A nanobody against a bacterial polymerase beta nucleotidyltransferase domain protein, one mutation at a time

The target is a bacterial polymerase beta nucleotidyltransferase domain-containing protein, a member of a family whose enzymes transfer nucleotides onto other molecules; the sequence used here may be only one domain of it.

Target sequence: MKEKPFILEDLVEDLRIFFQSQGEILFCYLFGSFAYRNFTSKSDIDIAVYLDRKKCRDLFKKRLSLIADLSRDLKKETDVIILNDISSVFFEYVILKEGKLIFERDKEKRIEFEMKVLNQYFDFKPIMERYNQRMLSQKGDL

The binder is a nanobody, a single antibody domain that reaches its target mainly through three loops, CDR1 to CDR3. Residues are numbered sequentially along each chain, not by an antibody scheme.

Starting nanobody sequence: QVQLVESGGGLVQVGGSLRLSCVVSGSDFESYFAGWYRQAPGKRREMVADITTSGRTFYAGSVKGRFTISRDNAKKTSYLQMNNVKPEDTGVYYCRLSRGSAYWGQGTQVTVSS

This is the structural model for those sequences.
Amino acid sequence: MKEKPFILEDLVEDLRIFFQSQGEILFCYLFGSFAYRNFTSKSDIDIAVYLDRKKCRDLFKKRLSLIADLSRDLKKETDVIILNDISSVFFEYVILKEGKLIFERDKEKRIEFEMKVLNQYFDFKPIMERYNQRMLSQKGDL
Amino acid sequence: QVQLVESGGGLVQVGGSLRLSCVVSGSDFESYFAGWYRQAPGKRREMVADITTSGRTFYAGSVKGRFTISRDNAKKTSYLQMNNVKPEDTGVYYCRLSRGSAYWGQGTQVTVSS
């Protein structure tokens, strides 16, 4: 049986249904090619989740189970990242800026997370810009 | 090739019960999310109930406690049991079958009379 091509709005609804069953998930974003509406039949599904640490002690095991369950239920390669322990402020900012919020159980926790990422990003961005300009100025003097 | 046929709609009195069925052909039904959605006149189609591939169920707040979704994978059928119906439950009920893209039935009318 040939698979019907994915439709973004239907995919988002299916993801919402799935994540409602996952009580440990406080909110999640779709990102990557599906979020940018630049996907093909070969595109992977990329999802970022924020977990309730009170309900989930083993983040790695939960990540693997989400990957397995989503890949099975959608019959499409799906990757999951855990926002609680991601170390790249730039990557978190990109997810907030360009990703699509597809599910939230706890709006107050989501706003708190987003504000933290934005604050960290804007504190970090000026430092990197000064470093980059200093390096370029040194090269230009020579 | 995938076909969804709803049945069981009709006229029902306030406080009464009705059972909708959606028979699916042309798919491996058991690997799809199944659901029921409804559309009242002048309103957008809204989720009523969903059931996952593993049998977990979810309901709109307006129907929780009154409606029950179920599935029978051997019969390739999803059911919506509507109990204690209210006038606001009037509308066209559509079954949905989805795995990244949705198939829809043609809909069955439910009319709740006062």
């Amino acid at each position: 049986m040939k698979e019907k091509p994915f439709i973004l709005e239907d995919l988002v609804e299916d993801l919402r249904i799935f994540f409602q069953s996952q009580g440990e998930i406080l909110f999640c974003y779709l990102f990557g090619s599906f979020a940018y509406r630049n996907f093909t039949s070969k595109s992977d599904i990329d999802i970022a989740v924020y977990l309730d640490r009170k309900k989930c002690r083993d983040l790695f095991k939960k990540r693997l189970s989400l990957i397995a369950d989503l890949s099975r239920d959608l019959k499409k390669e799906t990757d999951v990242i855990i926002l609680n322990d991601i170390s790249s402020v730039f990557f978190e900012y990109v997810i907030l800026k360009e990703g699509k919020l597809i599910f939230e159980r706890d709006k107050e926790k989501r706003i708190e997370f987003e504000m933290k990422v934005l604050n960290q990003y804007f504190d970090f961005k000026p430092i990197m810009e000064r470093y980059n300009q200093r390096m370029l100025s040194q090269k230009g003097d020579l | 090739q995938v076909q969804l046929v709803e049945s069981g709609g009709g006229l029902v009195q306030v406080g009464g019960s009705l059972r909708l069925s959606c028979v699916v052909s042309g798919s491996d039904f058991e690997s799809y999310f199944a659901g029921w959605y409804r559309q009242a006149p002048g309103k957008r189609r809204e989720m009523v109930a969903d059931i996952t591939t593993s049998g977990r169920t979810f309901y709109a707040g307006s129907v929780k406690g009154r409606f029950t979704i179920s599935r029978d994978n051997a019969k390739k059928t999803s059911y919506l049991q509507m109990n204690n119906v209210k006038p606001e439950d009037t509308g066209v009920y559509y079954c949905r079958l989805s795995r990244g893209s949705a198939y829809w039935g043609q809909g069955t009318q439910v009319t709740v009379s006062s």

The site is mostly one face of a target helix. Asp10, Glu13 and Asp14 make it acidic, and Ile17, Phe18, Gln20 and Ser21 continue it with greasy and polar surface. Beside it lie the target's N-terminal loop, including Lys4 and Phe6, and a second stretch, Asp73, Leu74 and Lys75. In the starting design, CDR3 of the nanobody runs along the acidic end, Phe33 of CDR1 sits among Asp14, Ile17, Phe18 and Asp73, and CDR2 covers the far end of the helix. Everything said here about structure or binding comes from computed predictions, not from measurements.

1. The first variant changes the starting design by Ser98 to Arg, in CDR3. Ser98 is a small residue whose side chain hydrogen-bonds to target Asp14. When Ser98 to Arg is modeled, the complex with the target is predicted to be strongly destabilized, so the starting design remains the current lead. Arg98 has no reliably predicted placement. An arginine might be expected to like an acidic helix, but its much greater size probably doesn't suit a spot filled by serine.

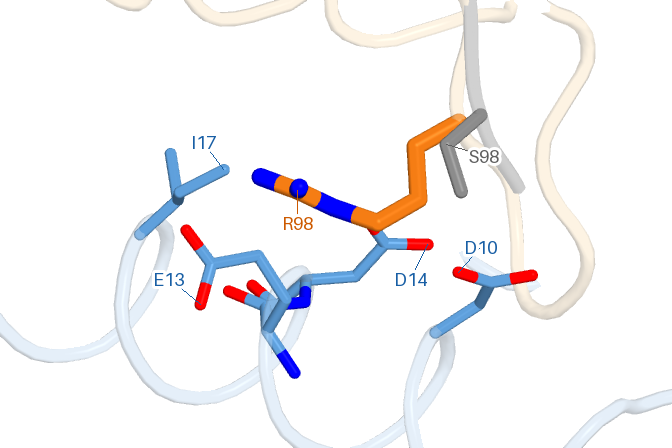
Ser98 to Arg, laid onto the earlier design's pose, with the old side chain in gray, the new one in orange and target residues Asp10, Glu13, Asp14 and Ile17 in blue. Only one of the repeated predictions is pictured each time, with dashes for its possible hydrogen bonds; some don't hold up in repeat predictions, and the text doesn't count them.

2. The next mutation is Arg96 to Lys, also in CDR3 and also made in the starting design. The Arg96 side chain forms salt bridges with target Asp10 and Asp14, hydrogen-bonds to the backbone of Asp10 and lies against Glu13. Predicted change in binding for Arg96 to Lys: a large decrease. The starting design stays the lead. The model gives no dependable position for Lys96. Lysine keeps the positive charge but has fewer hydrogen-bonding groups than arginine, which may matter where one side chain serves several partners.

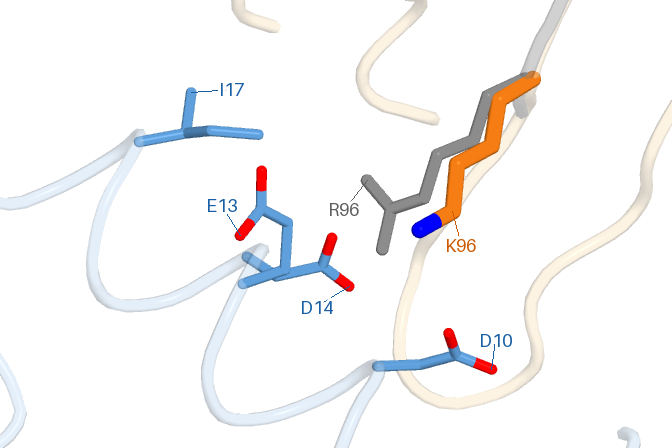
Arg96 to Lys, laid onto the earlier design's pose, near target residues Asp10, Glu13, Asp14 and Ile17.

3. Phe58 to Arg moves to CDR2, still in the starting design. Phe58 rests on target Gln20 and Ser21, a rather polar patch for an aromatic ring. In the Phe58 to Arg variant, the bond with the target is predicted to be stronger than in the current lead, and this variant becomes the new lead. Arg58 forms a salt bridge with target Glu13 and packs against Ile17 and Gln20. The likely gain is a positive charge paired with an acidic residue.

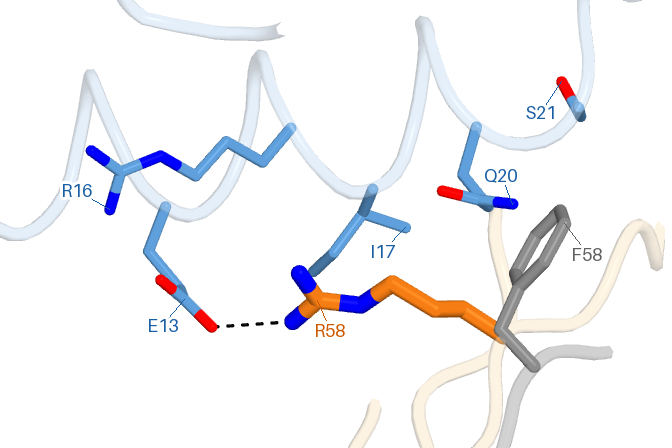
Phe58 to Arg, with target residues Glu13, Arg16, Ile17, Gln20 and Ser21.

4. With Arg58 carried forward, the same position is mutated again, Arg58 to Asp. Arg58 now holds the salt bridge to target Glu13 and touches Ile17 and Gln20. My guess, going by the model, is that Arg58 to Asp weakens binding severely; Arg58 is kept. The predicted position of Asp58 can't be trusted. Reversing the charge would replace attraction to Glu13 with repulsion, which is the simplest explanation.

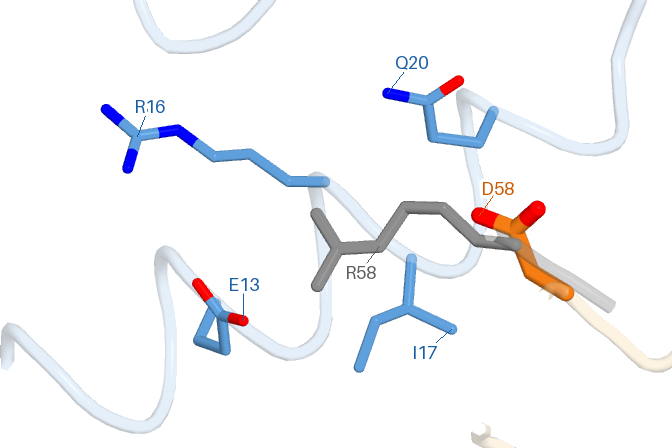
Arg58 to Asp, with target residues Glu13, Arg16, Ile17 and Gln20.

5. Gly100 to Asp returns to CDR3, in the Arg58 lead. Gly100 has no side chain and works through its backbone, which hydrogen-bonds to the backbone of target Ile7 and also to Asp14. When Gly100 to Asp is modeled, the complex is predicted to be strongly destabilized, and the lead is unchanged. No clear arrangement emerges for Asp100. The mutation adds both bulk and a negative charge close to Asp14, and either could plausibly be the problem.

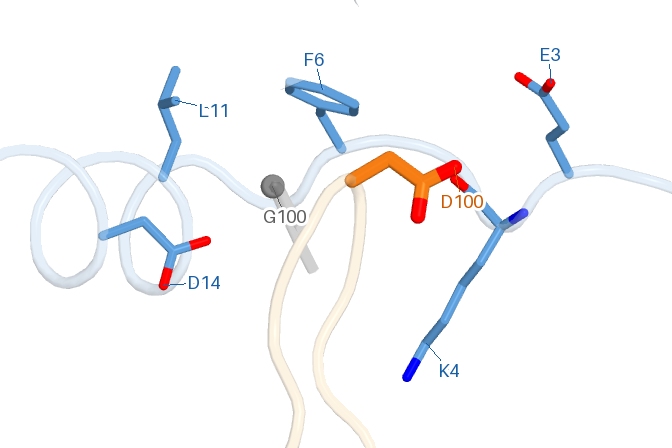
Gly100 to Asp, laid onto the earlier design's pose, near target residues Glu3, Lys4, Phe6, Leu11 and Asp14.

6. Ala102 to Asn tests the far end of CDR3 in the same lead. The backbone of Ala102 hydrogen-bonds to target Lys4 and Asp10, while its methyl group packs against Asp10. Predicted change in binding for Ala102 to Asn: a large decrease. Ala102 stays. The placement of Asn102 is too uncertain to read contacts from. A larger, more polar side chain may simply not fit where a methyl group sits.

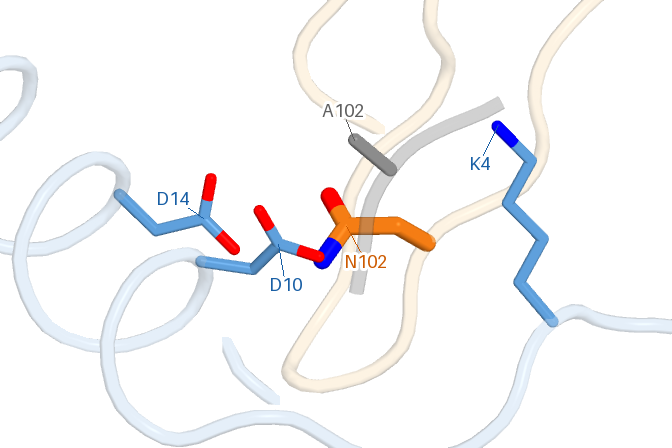
Ala102 to Asn, with target residues Lys4, Asp10 and Asp14.

7. Arg96 to Lys comes up again, this time with Arg58 in place. Arg96 has the same partners as before: salt bridges to target Asp10 and Asp14, a hydrogen bond to the backbone of Asp10, and contact with Glu13. In this Arg96 to Lys variant, the bond with the target is predicted to be far weaker than in the current lead, which is retained. Once more Lys96 lacks a credible position. The added arginine at 58 evidently doesn't make up for the loss in the model, and the earlier inference about arginine's extra hydrogen-bonding groups still fits.

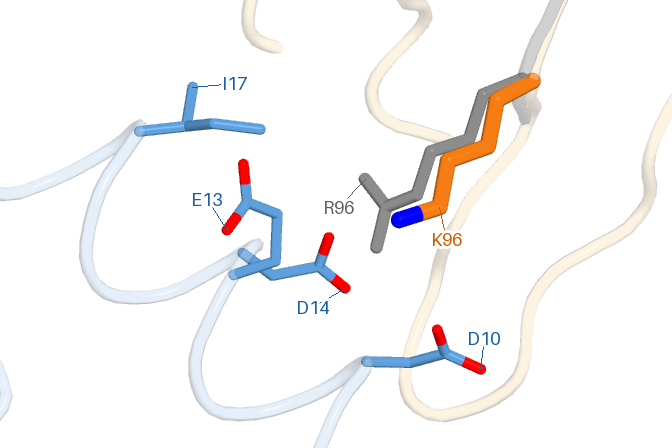
Arg96 to Lys in the Arg58 background, laid onto the earlier design's pose, near target residues Asp10, Glu13, Asp14 and Ile17.

8. Arg99 to Asn is the next CDR3 mutation in the Arg58 lead. Arg99 lies over target Leu74 and Lys75, and its positive charge is uncomfortably near that of Lys75. My guess from the prediction is that Arg99 to Asn weakens binding greatly, so Arg99 stays. Asn99 isn't placed with any certainty. Relieving the like charge doesn't help here; the shorter side chain probably gives up surface that arginine covers.

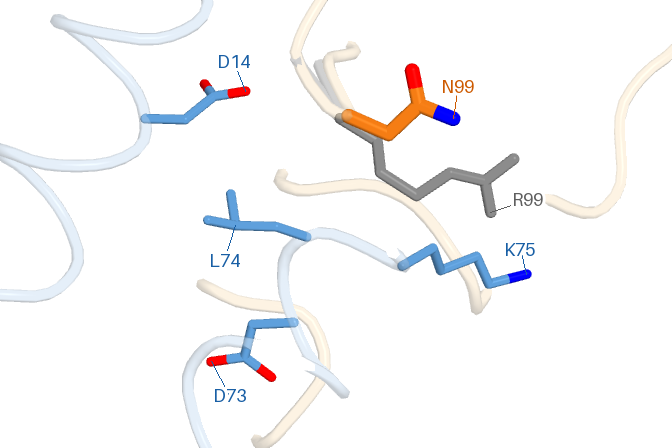
Arg99 to Asn, with target residues Asp14, Asp73, Leu74 and Lys75.

9. Ala102 to Gly trims position 102, again in the Arg58 lead. The alanine contributes backbone hydrogen bonds to target Lys4 and Asp10, plus the packing of its methyl group on Asp10. When Ala102 to Gly is modeled, the complex is predicted to be strongly destabilized, and the lead stands. Gly102 keeps both backbone hydrogen bonds, but the packing on Asp10 is gone. Losing one methyl contact seems a modest change for so large an effect, so the contacts explain it only in part.

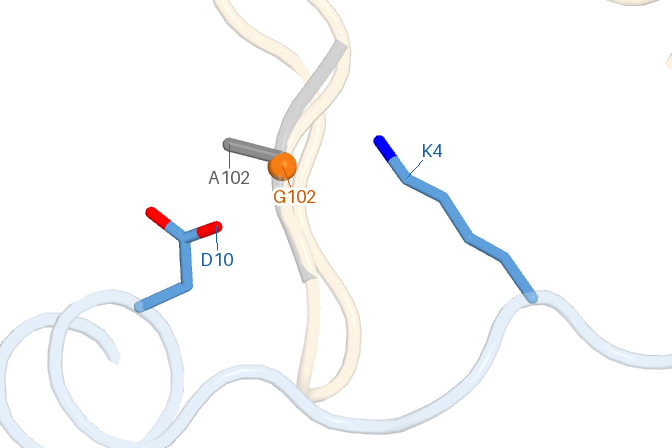
Ala102 to Gly, with target residues Lys4 and Asp10.

10. Ala102 to Met goes the other way in the same lead, replacing the methyl group with a long, greasy side chain. What is at stake is again the pair of backbone hydrogen bonds to target Lys4 and Asp10 and the snug contact with Asp10. Predicted change in binding for Ala102 to Met: a large decrease, with Ala102 kept. Met102 can't be located with confidence. Its size is the likeliest difficulty, since the position has little need of a long side chain.

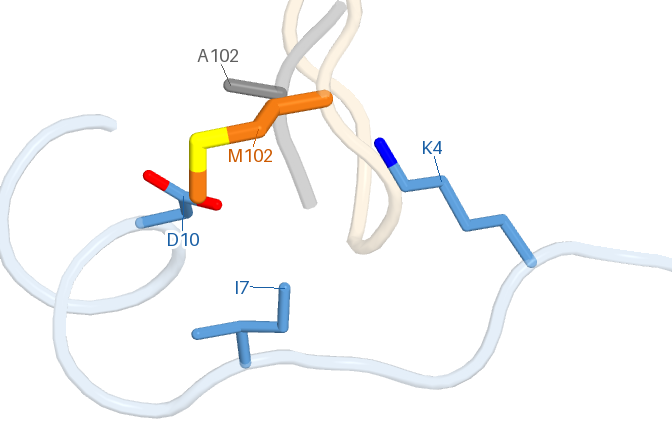
Ala102 to Met, laid onto the earlier design's pose, near target residues Lys4, Ile7 and Asp10.

11. Arg56 to Tyr turns back to CDR2 in the Arg58 lead. There, Arg56 does little more than lie against target Ser21. In the Arg56 to Tyr variant, the bond with the target is predicted to be stronger than in the current lead, so Tyr56 joins Arg58 in the new lead. The Tyr56 side chain hydrogen-bonds to the backbone of target Gln20 and packs on Gln20 and Ser21, a plausible gain for an aromatic residue with a hydroxyl group. Other contacts shift too. Arg99 gains a hydrogen bond to the backbone of Arg72, and Gly100 pairs with Leu11 instead of Ile7, while Asp28 loses its salt bridge to Lys75 and Ser101 its packing on Lys4.

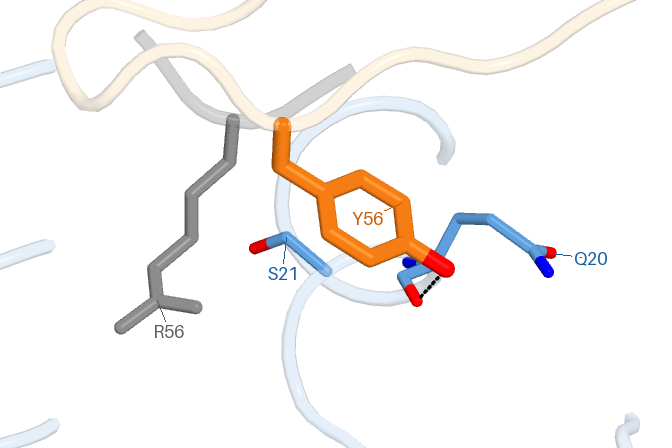
Arg56 to Tyr, with target residues Gln20 and Ser21.

12. Arg99 to Tyr is made in the lead that carries Arg58 and Tyr56. In this background the Arg99 side chain hydrogen-bonds to the backbone of target Arg72 and packs on Asp73, Leu74 and Lys75, while its own backbone hydrogen-bonds to Asp14. My guess from the model is that Arg99 to Tyr weakens binding greatly; the lead is unchanged. Tyr99 has no well-defined position. Tyrosine offers size and a hydroxyl group, but is stiffer than arginine and may not reach the same partners.

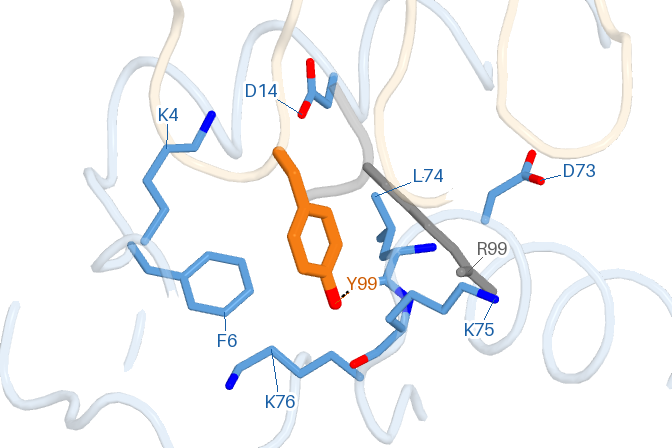
Arg99 to Tyr, with target residues Lys4, Phe6, Asp14, Asp73, Leu74, Lys75 and Lys76.

13. Glu30 to Ser alters CDR1 in the same lead. Glu30 has no lasting contact with the target. When Glu30 to Ser is modeled, the complex is predicted to be essentially unaffected, and the lead keeps Glu30. Ser30 makes no lasting contact either, which fits a position outside the working interface.

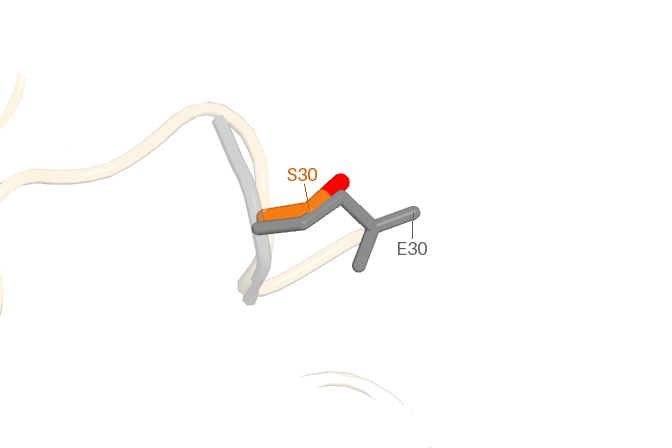
Glu30 to Ser, with no target residue close enough to be drawn.

14. Arg96 to Ser removes both the length and the charge of Arg96 in the current lead. The arginine still bridges target Asp10 and Asp14, hydrogen-bonds to the backbone of Asp10 and touches Glu13. Predicted change in binding for Arg96 to Ser: a large decrease, so Arg96 remains. Ser96 is not confidently positioned. A short, neutral side chain can't form salt bridges with the two aspartates, which is probably reason enough.

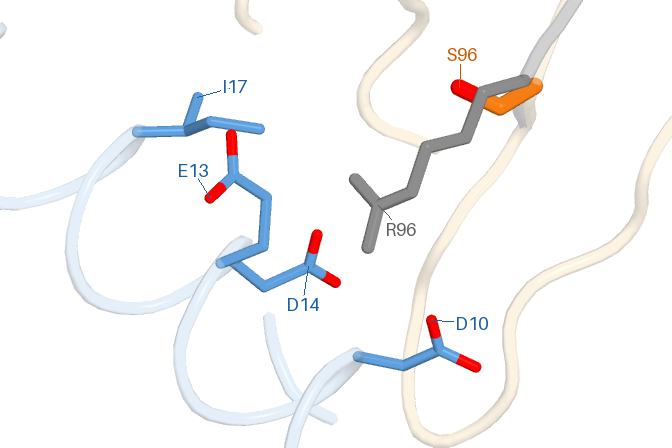
Arg96 to Ser, laid onto the earlier design's pose, near target residues Asp10, Glu13, Asp14 and Ile17.

15. Arg58 to Asp is modeled again, now alongside Tyr56. Arg58 keeps its salt bridge to target Glu13 and its packing on Gln20. In this variant, the bond with the target is predicted to be far weaker than in the current lead, which keeps Arg58. Asp58 again has no trustworthy placement. As before, a negative charge facing Glu13 is the probable fault.

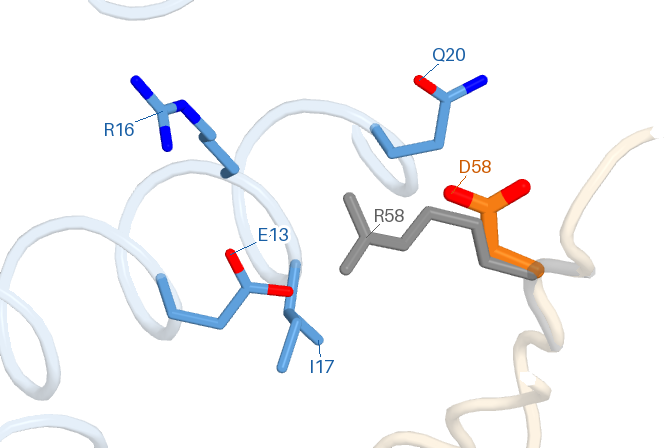
Arg58 to Asp in the Tyr56 background, laid onto the earlier design's pose, near target residues Glu13, Arg16, Ile17 and Gln20.

16. Phe33 to Trp enlarges the main aromatic residue of CDR1 in the current lead. Phe33 packs on target Asp14, Ile17, Phe18 and Asp73. My guess, based on the prediction, is that Phe33 to Trp weakens binding greatly, and Phe33 stays. The model can't settle where Trp33 goes. Tryptophan is aromatic too, so the extra bulk is the likelier trouble.

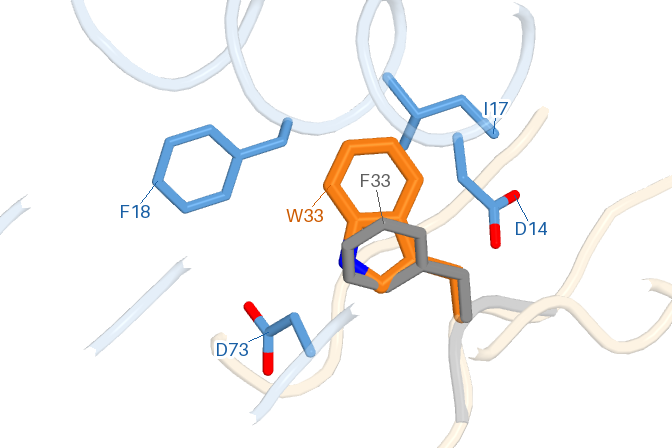
Phe33 to Trp, laid onto the earlier design's pose, near target residues Asp14, Ile17, Phe18 and Asp73.

17. Asp50 to Leu, in CDR2, swaps a charged residue for a greasy one in the same lead. Asp50 packs on target Ile17, but its negative charge is close to that of Glu13. When Asp50 to Leu is modeled, the complex is predicted to be strongly destabilized, and Asp50 is retained. Leu50 has no dependable position. On paper the mutation removes a repulsion and should suit Ile17, so the contacts don't explain this result.

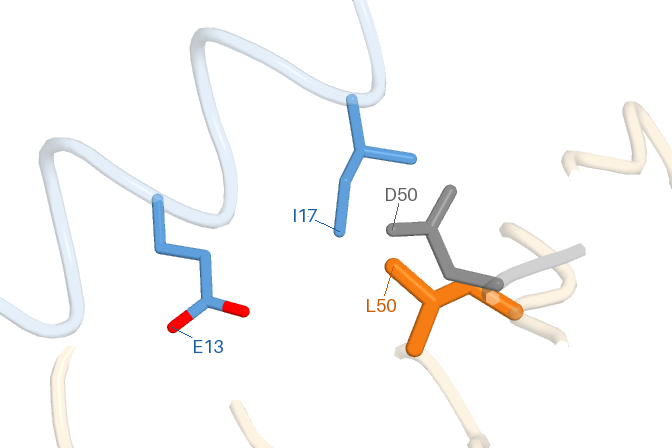
Asp50 to Leu, with target residues Glu13 and Ile17.

18. Arg99 to Ile is made in the lead with Arg58 and Tyr56. Arg99 supplies the side-chain hydrogen bond to the backbone of target Arg72, a backbone hydrogen bond to Asp14, and packing on Asp73, Leu74 and Lys75. Predicted change in binding for Arg99 to Ile: a large decrease, and the lead stands. Ile99 still packs on the same three residues, but both hydrogen bonds are lost. Nearby, Gly100 pairs with Ile7 rather than Leu11, and Ser101 regains contact with Lys4 and Pro5. Packing alone apparently isn't enough at this position.

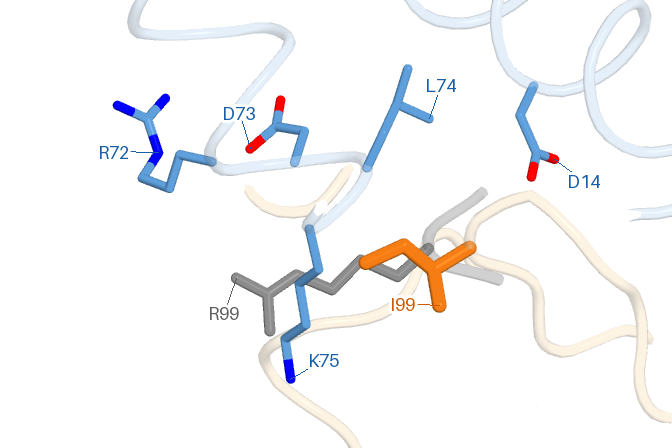
Arg99 to Ile, with target residues Asp14, Arg72, Asp73, Leu74 and Lys75.

The overall best design is therefore the starting nanobody with two mutations, Phe58 to Arg and Arg56 to Tyr. Its binding is predicted to be far better than that of the start.

Final nanobody sequence: QVQLVESGGGLVQVGGSLRLSCVVSGSDFESYFAGWYRQAPGKRREMVADITTSGYTRYAGSVKGRFTISRDNAKKTSYLQMNNVKPEDTGVYYCRLSRGSAYWGQGTQVTVSS

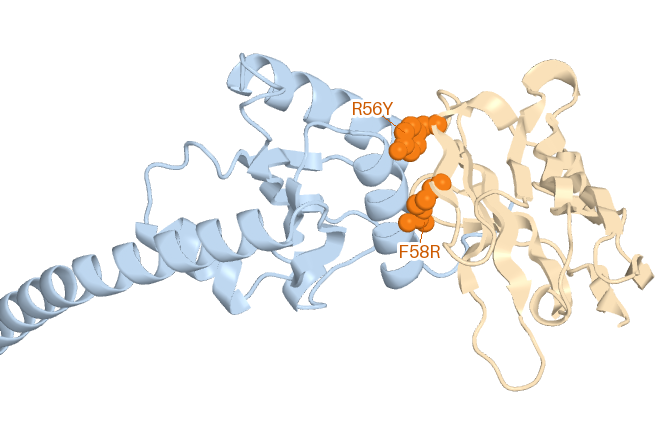
The whole final complex, with the target in pale blue, the binder in pale orange and the side chains that differ from the start as orange spheres.

What this target wants, as far as the predictions go, is a binder that answers its acidic helix with well-placed arginines. They favor Arg96 beside Asp10 and Asp14, where neither lysine nor serine substitutes, and Arg58 beside Glu13, where phenylalanine is weaker and aspartate much worse. Positive charge isn't welcome everywhere, though: Ser98 does far better than arginine next to Asp14. At position 56, by the polar end of the helix, tyrosine is favored over arginine, although contacts elsewhere shift with it. Position 99 favors arginine over asparagine, tyrosine and isoleucine, despite the nearby charge of Lys75. Small residues suit the rest of CDR3: alanine at 102, where glycine, asparagine and methionine all fare far worse, and glycine at 100, where only aspartate was tried. Phenylalanine is preferred to tryptophan at 33, and aspartate to leucine at 50, for reasons that remain unclear. Position 30 seems free to vary. The things to avoid are negative charge facing Glu13, extra bulk in the tight parts of CDR3, and the assumption that keeping charge or packing alone will preserve a contact.